# Mutating a nanobody against an SseB N-terminal domain protein

The target is an SseB protein N-terminal domain-containing protein from Actinomycetes.

Target sequence: MSYSVFVQRFAHGDAAPMDDALAQELLAPYVVRSEPEFGFVRIAASDGGRADVYASPGSLMVSRFSWGGILDVLAGLVERLDAVLLLQEGVAVLATAGQRAHLPPELQPDAVVVDLTGAAVRAVIEGL

Starting nanobody, numbered sequentially rather than by an antibody scheme: EVQLVESGGGLVQAGGSLRLSCVASGIIDDNNFMAWYRQPPGNERDWVATINRDNKFYADSVKGRFTVSRDNAKNTLYLQMNSLEPEDTATYYCWDIFRKIWGQGTLVTVSS

All structures and binding effects described here come from computation, not measurement.

## F98V and K100Y

Carrying F98V and K100Y, the modelled complex appears far less stable than the starting one. In the binder's CDR3, Phe98 originally rests against target Phe10, Pro104 and Leu107, while Lys100 pairs with target Asp110 and hydrogen-bonds to the Gly90 backbone. The mutant gives up both a ring and a charge, and has no reliable pose to show which matters more.

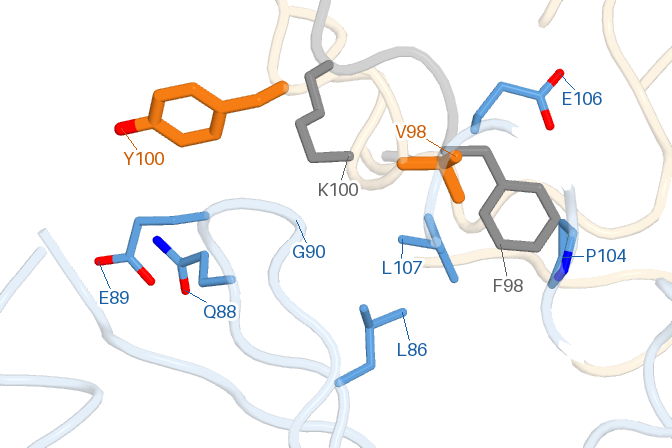
F98V and K100Y near target Gly90, Pro104 and Leu107, with old side chains gray, new ones orange and target residues blue. The close-ups each come from a single predicted structure, whose polar contacts are dashed; the description keeps to bonds found in a majority of the models.

## N55R and I97R

Were the binder to take on N55R and I97R, the predicted result would be a large loss of binding. Its CDR2 Asn55 hydrogen-bonds to the target's Pro57 backbone, and its CDR3 Ile97 touches target Leu86. The mutant cannot be placed with confidence, perhaps because that greasy contact suits a charge poorly.

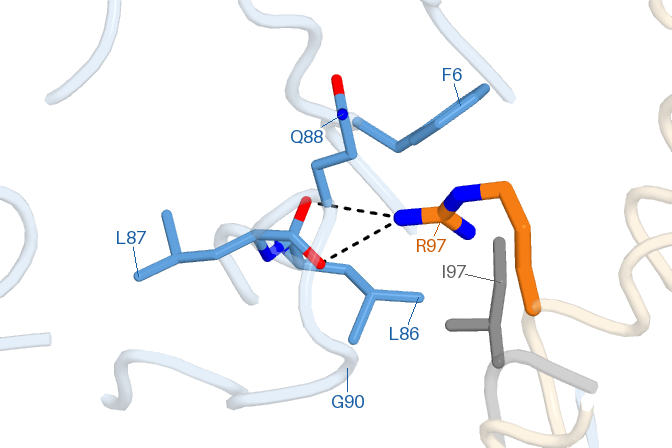
I97R near target Phe6, Leu86 and Gln88.

## N31D, R53A and N55R

Following N31D, R53A and N55R, the binder is expected to bind more weakly. Its CDR1 Asn31 hydrogen-bonds to target Asp14, whereas Asp31 sets one negative charge beside another, a plausible penalty. In CDR2, Ala53 gives up only a faint contact, and Arg55 keeps the bond to target Pro57.

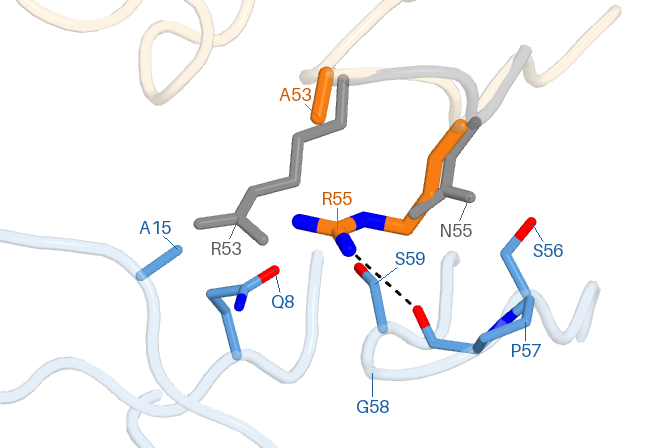
N55R and R53A near target Ala15, Ser56, Pro57 and Ser59.

## F33L, R53E and I97L

Predicted binding deteriorates after F33L, R53E and I97L. The binder's CDR1 Phe33 spans target Phe6, Gln8 and Leu86, but Leu33 reaches only Phe6. Leu97 trades target Leu86 for Phe6, Gln88 and Gly90, while position 53 stays peripheral. Binder Phe57 also loses target Phe6, and no single cause stands out.

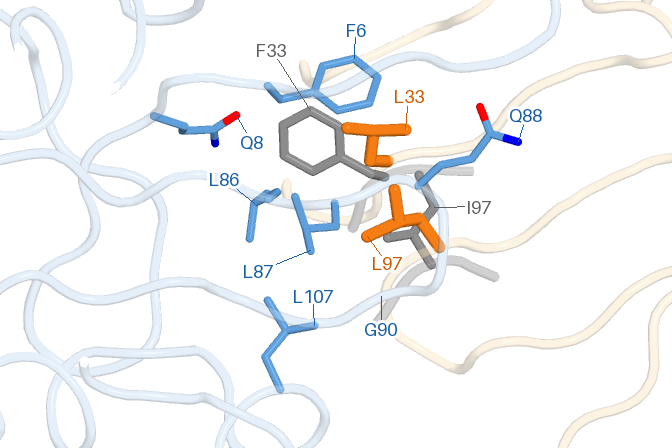
I97L and F33L near target Phe6, Gln8, Leu86 and Gly90.

## F33Y and F98L

With F33Y and F98L, the modelled complex appears less stable than the best design so far, still the starting nanobody. Binder Tyr33 hydrogen-bonds to target Gln8 but forfeits its packing, and Leu98 no longer reaches target Phe10. The new bond seemingly cannot repay the lost nonpolar contact.

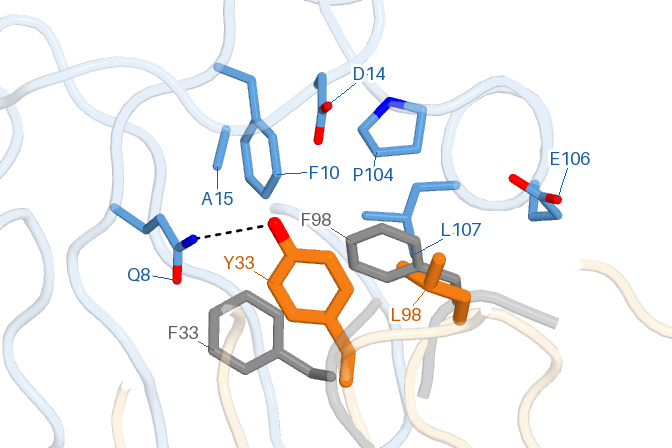
F98L and F33Y near target Gln8, Phe10, Pro104 and Leu107.

## N55S, R99V and K100R

Adopting N55S, R99V and K100R would bring a large predicted loss of binding. The binder's CDR3 Arg99 only grazes target Glu106, whereas Asn55 and Lys100 both bond to the target's backbone. No dependable pose emerges, although Arg100 preserves the positive charge, and the cause remains open.

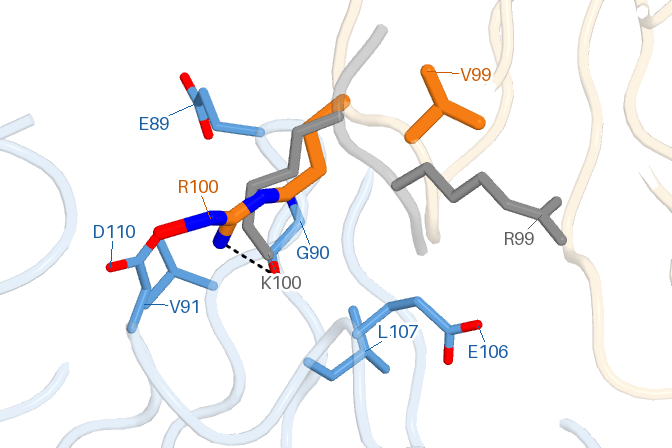
K100R and R99V near target Gly90, Glu106 and Asp110.

## N31K, N52F and I97L

Following N31K, N52F and I97L, the binder is predicted to bind more strongly, and this mutant becomes the best design so far. In CDR2, Asn52 merely brushes target Gln8, whereas Phe52 lies against both Gln8 and Ala15, plausibly filling spare room. Binder Lys31 touches target Asp14 without the former hydrogen bond, and Leu97 meets target Gly90 as well as Leu86.

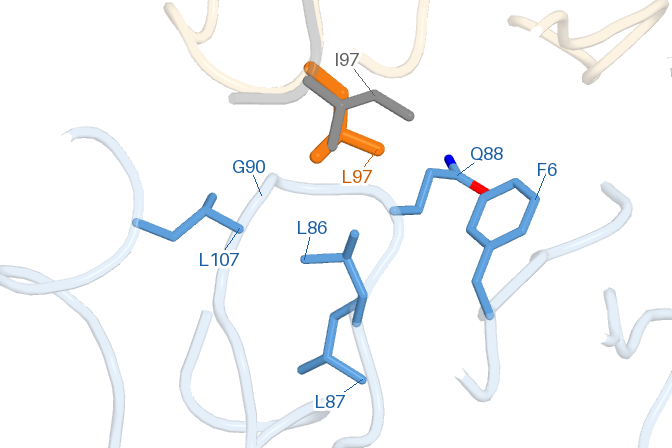
I97L near target Phe6, Leu86 and Gly90.

## F33L and K56T

Computed binding remains comparable after F33L and K56T, and neither is kept. Binder Leu33 again touches only target Phe6, while CDR2 position 56 skims target Ser56 with either side chain. The ring at 33 therefore looks dispensable in this setting.

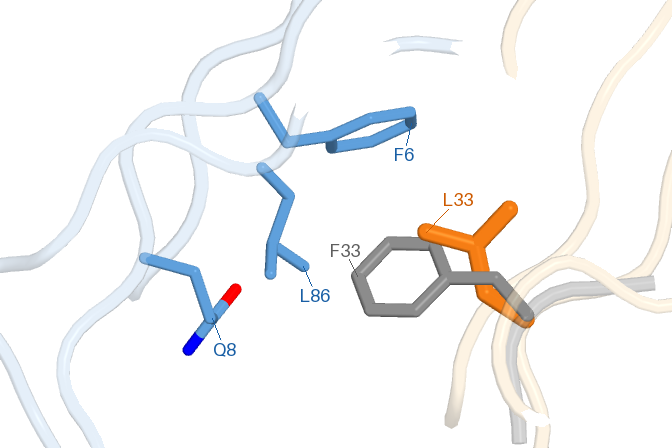
F33L near target Phe6, Gln8 and Leu86.

## F57L and F98L

Carrying F57L and F98L, the modelled complex appears much less stable than the best design so far. The binder's CDR2 Phe57 covers target Phe6, Tyr54, Ser56 and Met61, of which Leu57 retains only Met61. Binder Leu98 loses target Pro104 and scarcely reaches Glu106 and Leu107. Leucine is probably too small to replace these broad rings.

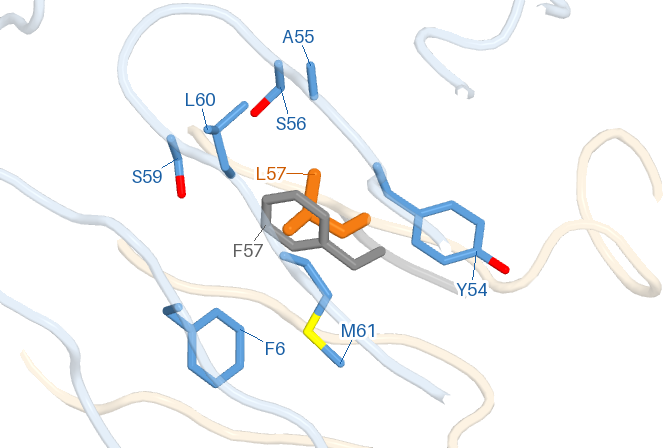
F57L near target Phe6, Tyr54, Ser56 and Met61.

## D29T, R53E and Y58H

Were the binder to take on D29T, R53E and Y58H, predicted binding would improve, so all three are carried forward. Neither residue at CDR1 position 29 has a steady contact, and CDR2 position 58 stays at the edge of target Tyr54. Glu53 surrenders the salt bridge that Arg53 has formed with target Asp14, but binder Lys31 takes it over. Framework Tyr37 and Asp46 gain contacts with target Ser4 and Ser2, respectively, so the benefit may be indirect.

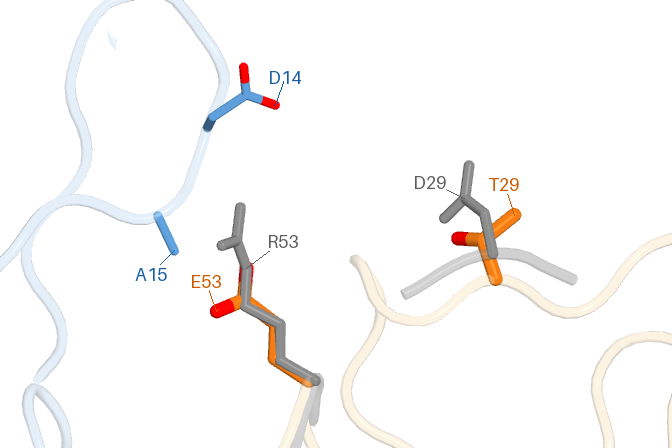
R53E and D29T with target Asp14 and Ala15.

## F33D and F98N

Following F33D and F98N, the binder is expected to bind far more weakly. Polar groups replace the binder rings that face target Phe6 and Leu86, and Pro104 and Leu107. No credible pose results, consistent with the cost of stripping water from polar groups at nonpolar patches.

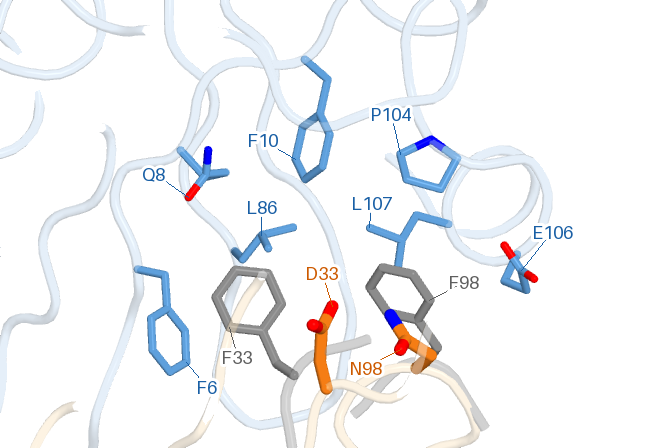
F33D and F98N, laid onto the earlier design's pose, near target Phe6, Leu86, Pro104 and Leu107.

## F52N, F57W and L97I

Predicted binding deteriorates sharply after F52N, F57W and L97I. Binder Asn52 loses the packing against target Gln8 and Ala15, while Ile97 moves from target Gly90 to Phe6 and Leu86. Trp57 adds a hydrogen bond to the target's Tyr54 backbone, yet framework contacts with target Ser2, Ser4 and Arg64 disappear. The bulkier ring may disturb the overall fit, though the two reversions could equally be responsible.

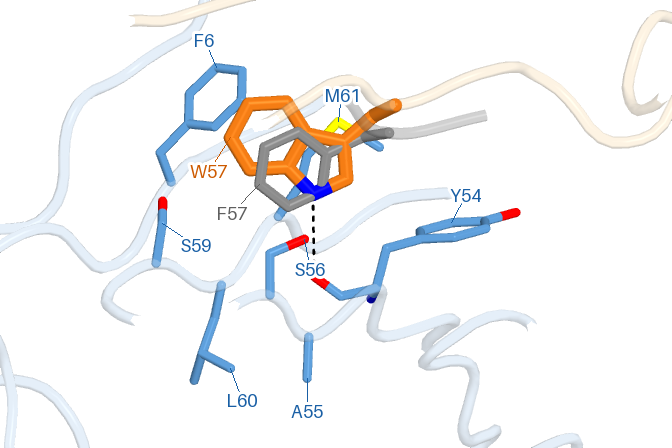
F57W near target Phe6, Tyr54, Ser59 and Met61.

## K31P, E53D and F57I

With K31P, E53D and F57I, the modelled complex appears far less stable than the best design so far. Binder Pro31 cannot form the salt bridge to target Asp14, and Asp53 has no lasting contact. Ile57 holds target Tyr54 and Met61 but releases Ser56 and Ser59, again suggesting that an aliphatic side chain covers too little here.

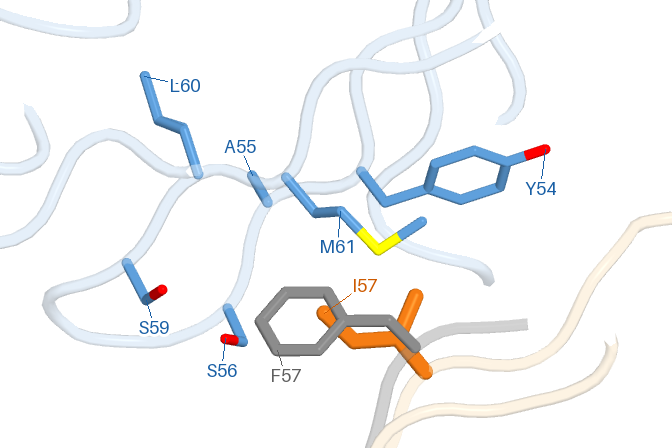
F57I near target Tyr54, Ser56, Ser59 and Met61.

## K31T, F33Y and F98L

Taking on K31T, F33Y and F98L would mean a large predicted loss of binding. Binder Thr31 touches target Asp14 without a charge pair. Tyr33 hydrogen-bonds to target Gln8 and this time keeps Phe6 and Leu86, but Leu98 retains only target Leu107. Reduced packing at 98 is common to every F98L mutant, making it a likely contributor.

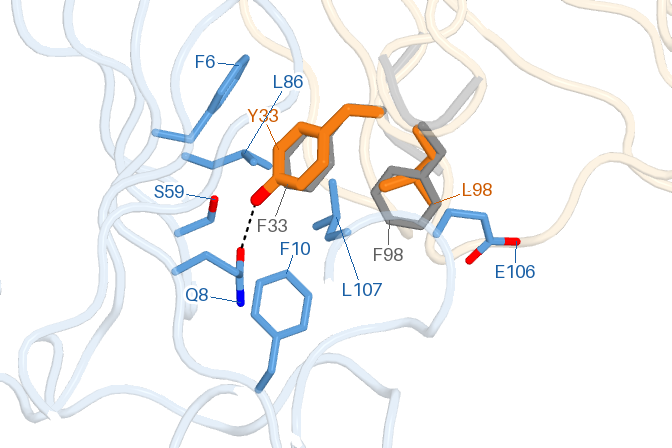
F33Y and F98L near target Phe6, Gln8, Leu86 and Leu107.

## K31H and F33L

Following K31H and F33L, the binder is predicted to bind more strongly, and both mutations are kept. His31 gives up the salt bridge to target Asp14, and Leu33 contacts only target Phe6. Meanwhile, binder Phe52 gains target Phe6, Glu53 settles against target Ala15, and framework Glu44 hydrogen-bonds to target Ser2. The mutated residues' own contacts do not explain the gain, which may come from their neighbours repacking.

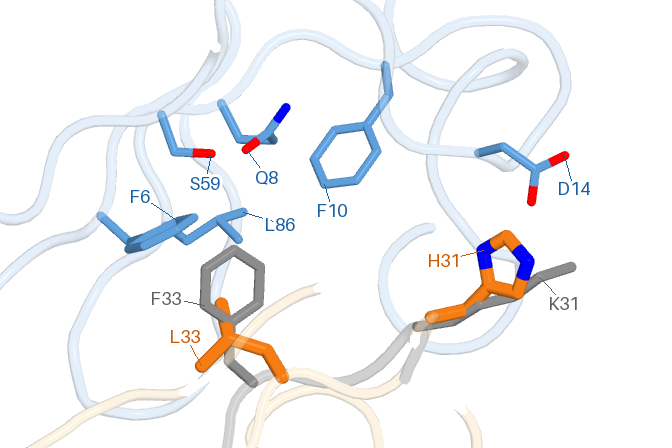
F33L and K31H near target Phe6, Gln8, Asp14 and Leu86.

## N32R, F57Y and H58Y

Computed binding deteriorates greatly after N32R, F57Y and H58Y. Binder Arg32, at a previously idle CDR1 position, forms a salt bridge with target Glu106. Tyr57 keeps most of the ring's packing and hydrogen-bonds to target Ser59, while Tyr58 remains marginal. Framework bonds to target Ser2, Ser4 and Arg64 are lost, however, and may outweigh the new ones.

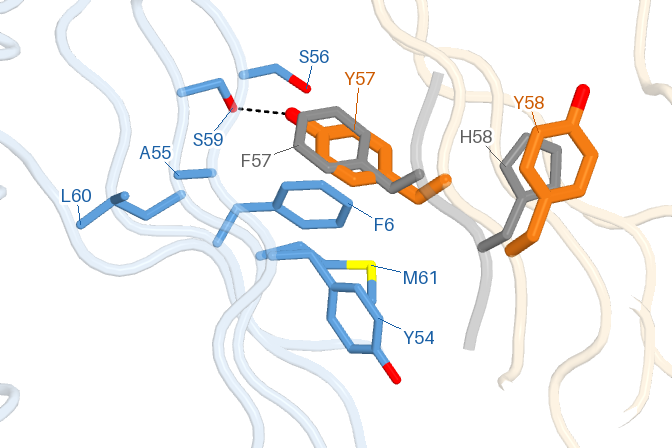
F57Y and H58Y near target Phe6, Tyr54, Ser59 and Met61.

## H31K, L33V and K100N

Carrying H31K, L33V and K100N, the modelled complex appears much less stable than the best design so far. Binder Lys31 regains its salt bridge to target Asp14, and Val33 still touches target Phe6. Asn100 meets target Glu89 but loses both the Asp110 salt bridge and the Gly90 backbone bond, the likeliest source of the decline.

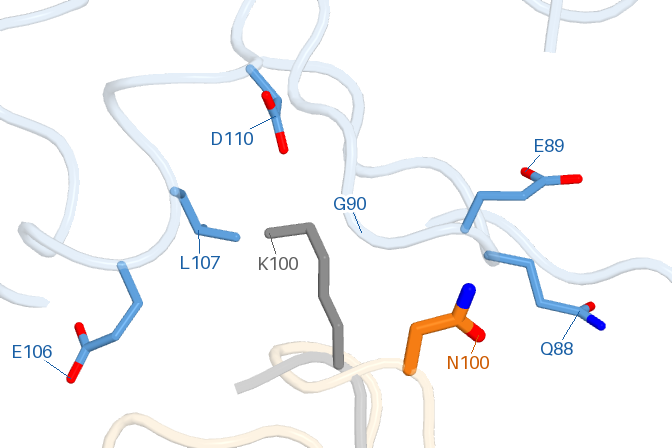
K100N near target Glu89, Gly90 and Asp110.

## What the target wants from a binder

The best design overall differs from the start by D29T, N31H, F33L, N52F, R53E, Y58H and I97L. It has a confidently modelled interface and is predicted to bind far better.

Final sequence: EVQLVESGGGLVQAGGSLRLSCVASGIITDHNLMAWYRQPPGNERDWVATIFEDNKFHADSVKGRFTVSRDNAKNTLYLQMNSLEPEDTATYYCWDLFRKIWGQGTLVTVSS

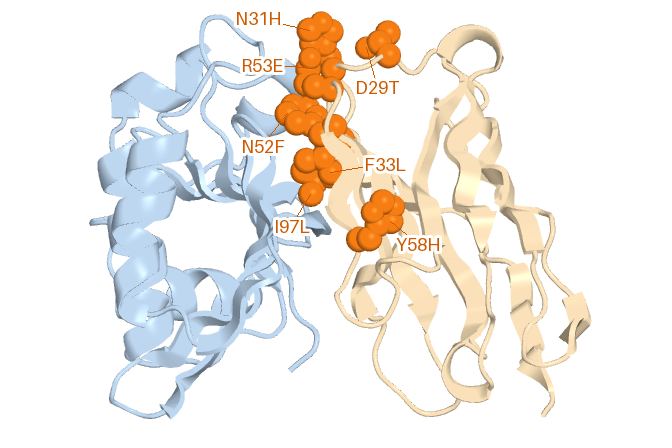
The whole final complex, with the target pale blue, the binder pale orange and side chains that differ from the start as orange spheres.

The predictions favor phenylalanine at three binder positions: 52 against target Phe6, Gln8 and Ala15; 57 across Phe6, Tyr54 and Met61; and 98 against Phe10, Pro104 and Leu107. They also favor lysine at 100, whose length and charge suit target Gly90 and Asp110. Leucine serves at 97 and, depending on its neighbours, at 33. Position 31 needs no salt bridge, though an acid there faces the like charge of target Asp14.

Unmutated binder residues share the load. Trp47 packs against target Tyr54 and Met61, and Trp95 bonds to the target's Gln88 backbone. Asp46, Asp60 and Lys63 pair with opposite charges on the target, while Tyr37 and Glu44 hydrogen-bond near its N-terminus.

The predictions argue against replacing Phe57, Phe98 or Lys100, even conservatively, against charges at 33 or 97, and against new polar bonds gained at the expense of packing or framework contacts. Because every mutant combines mutations, these preferences are inferred from recurring patterns rather than isolated effects.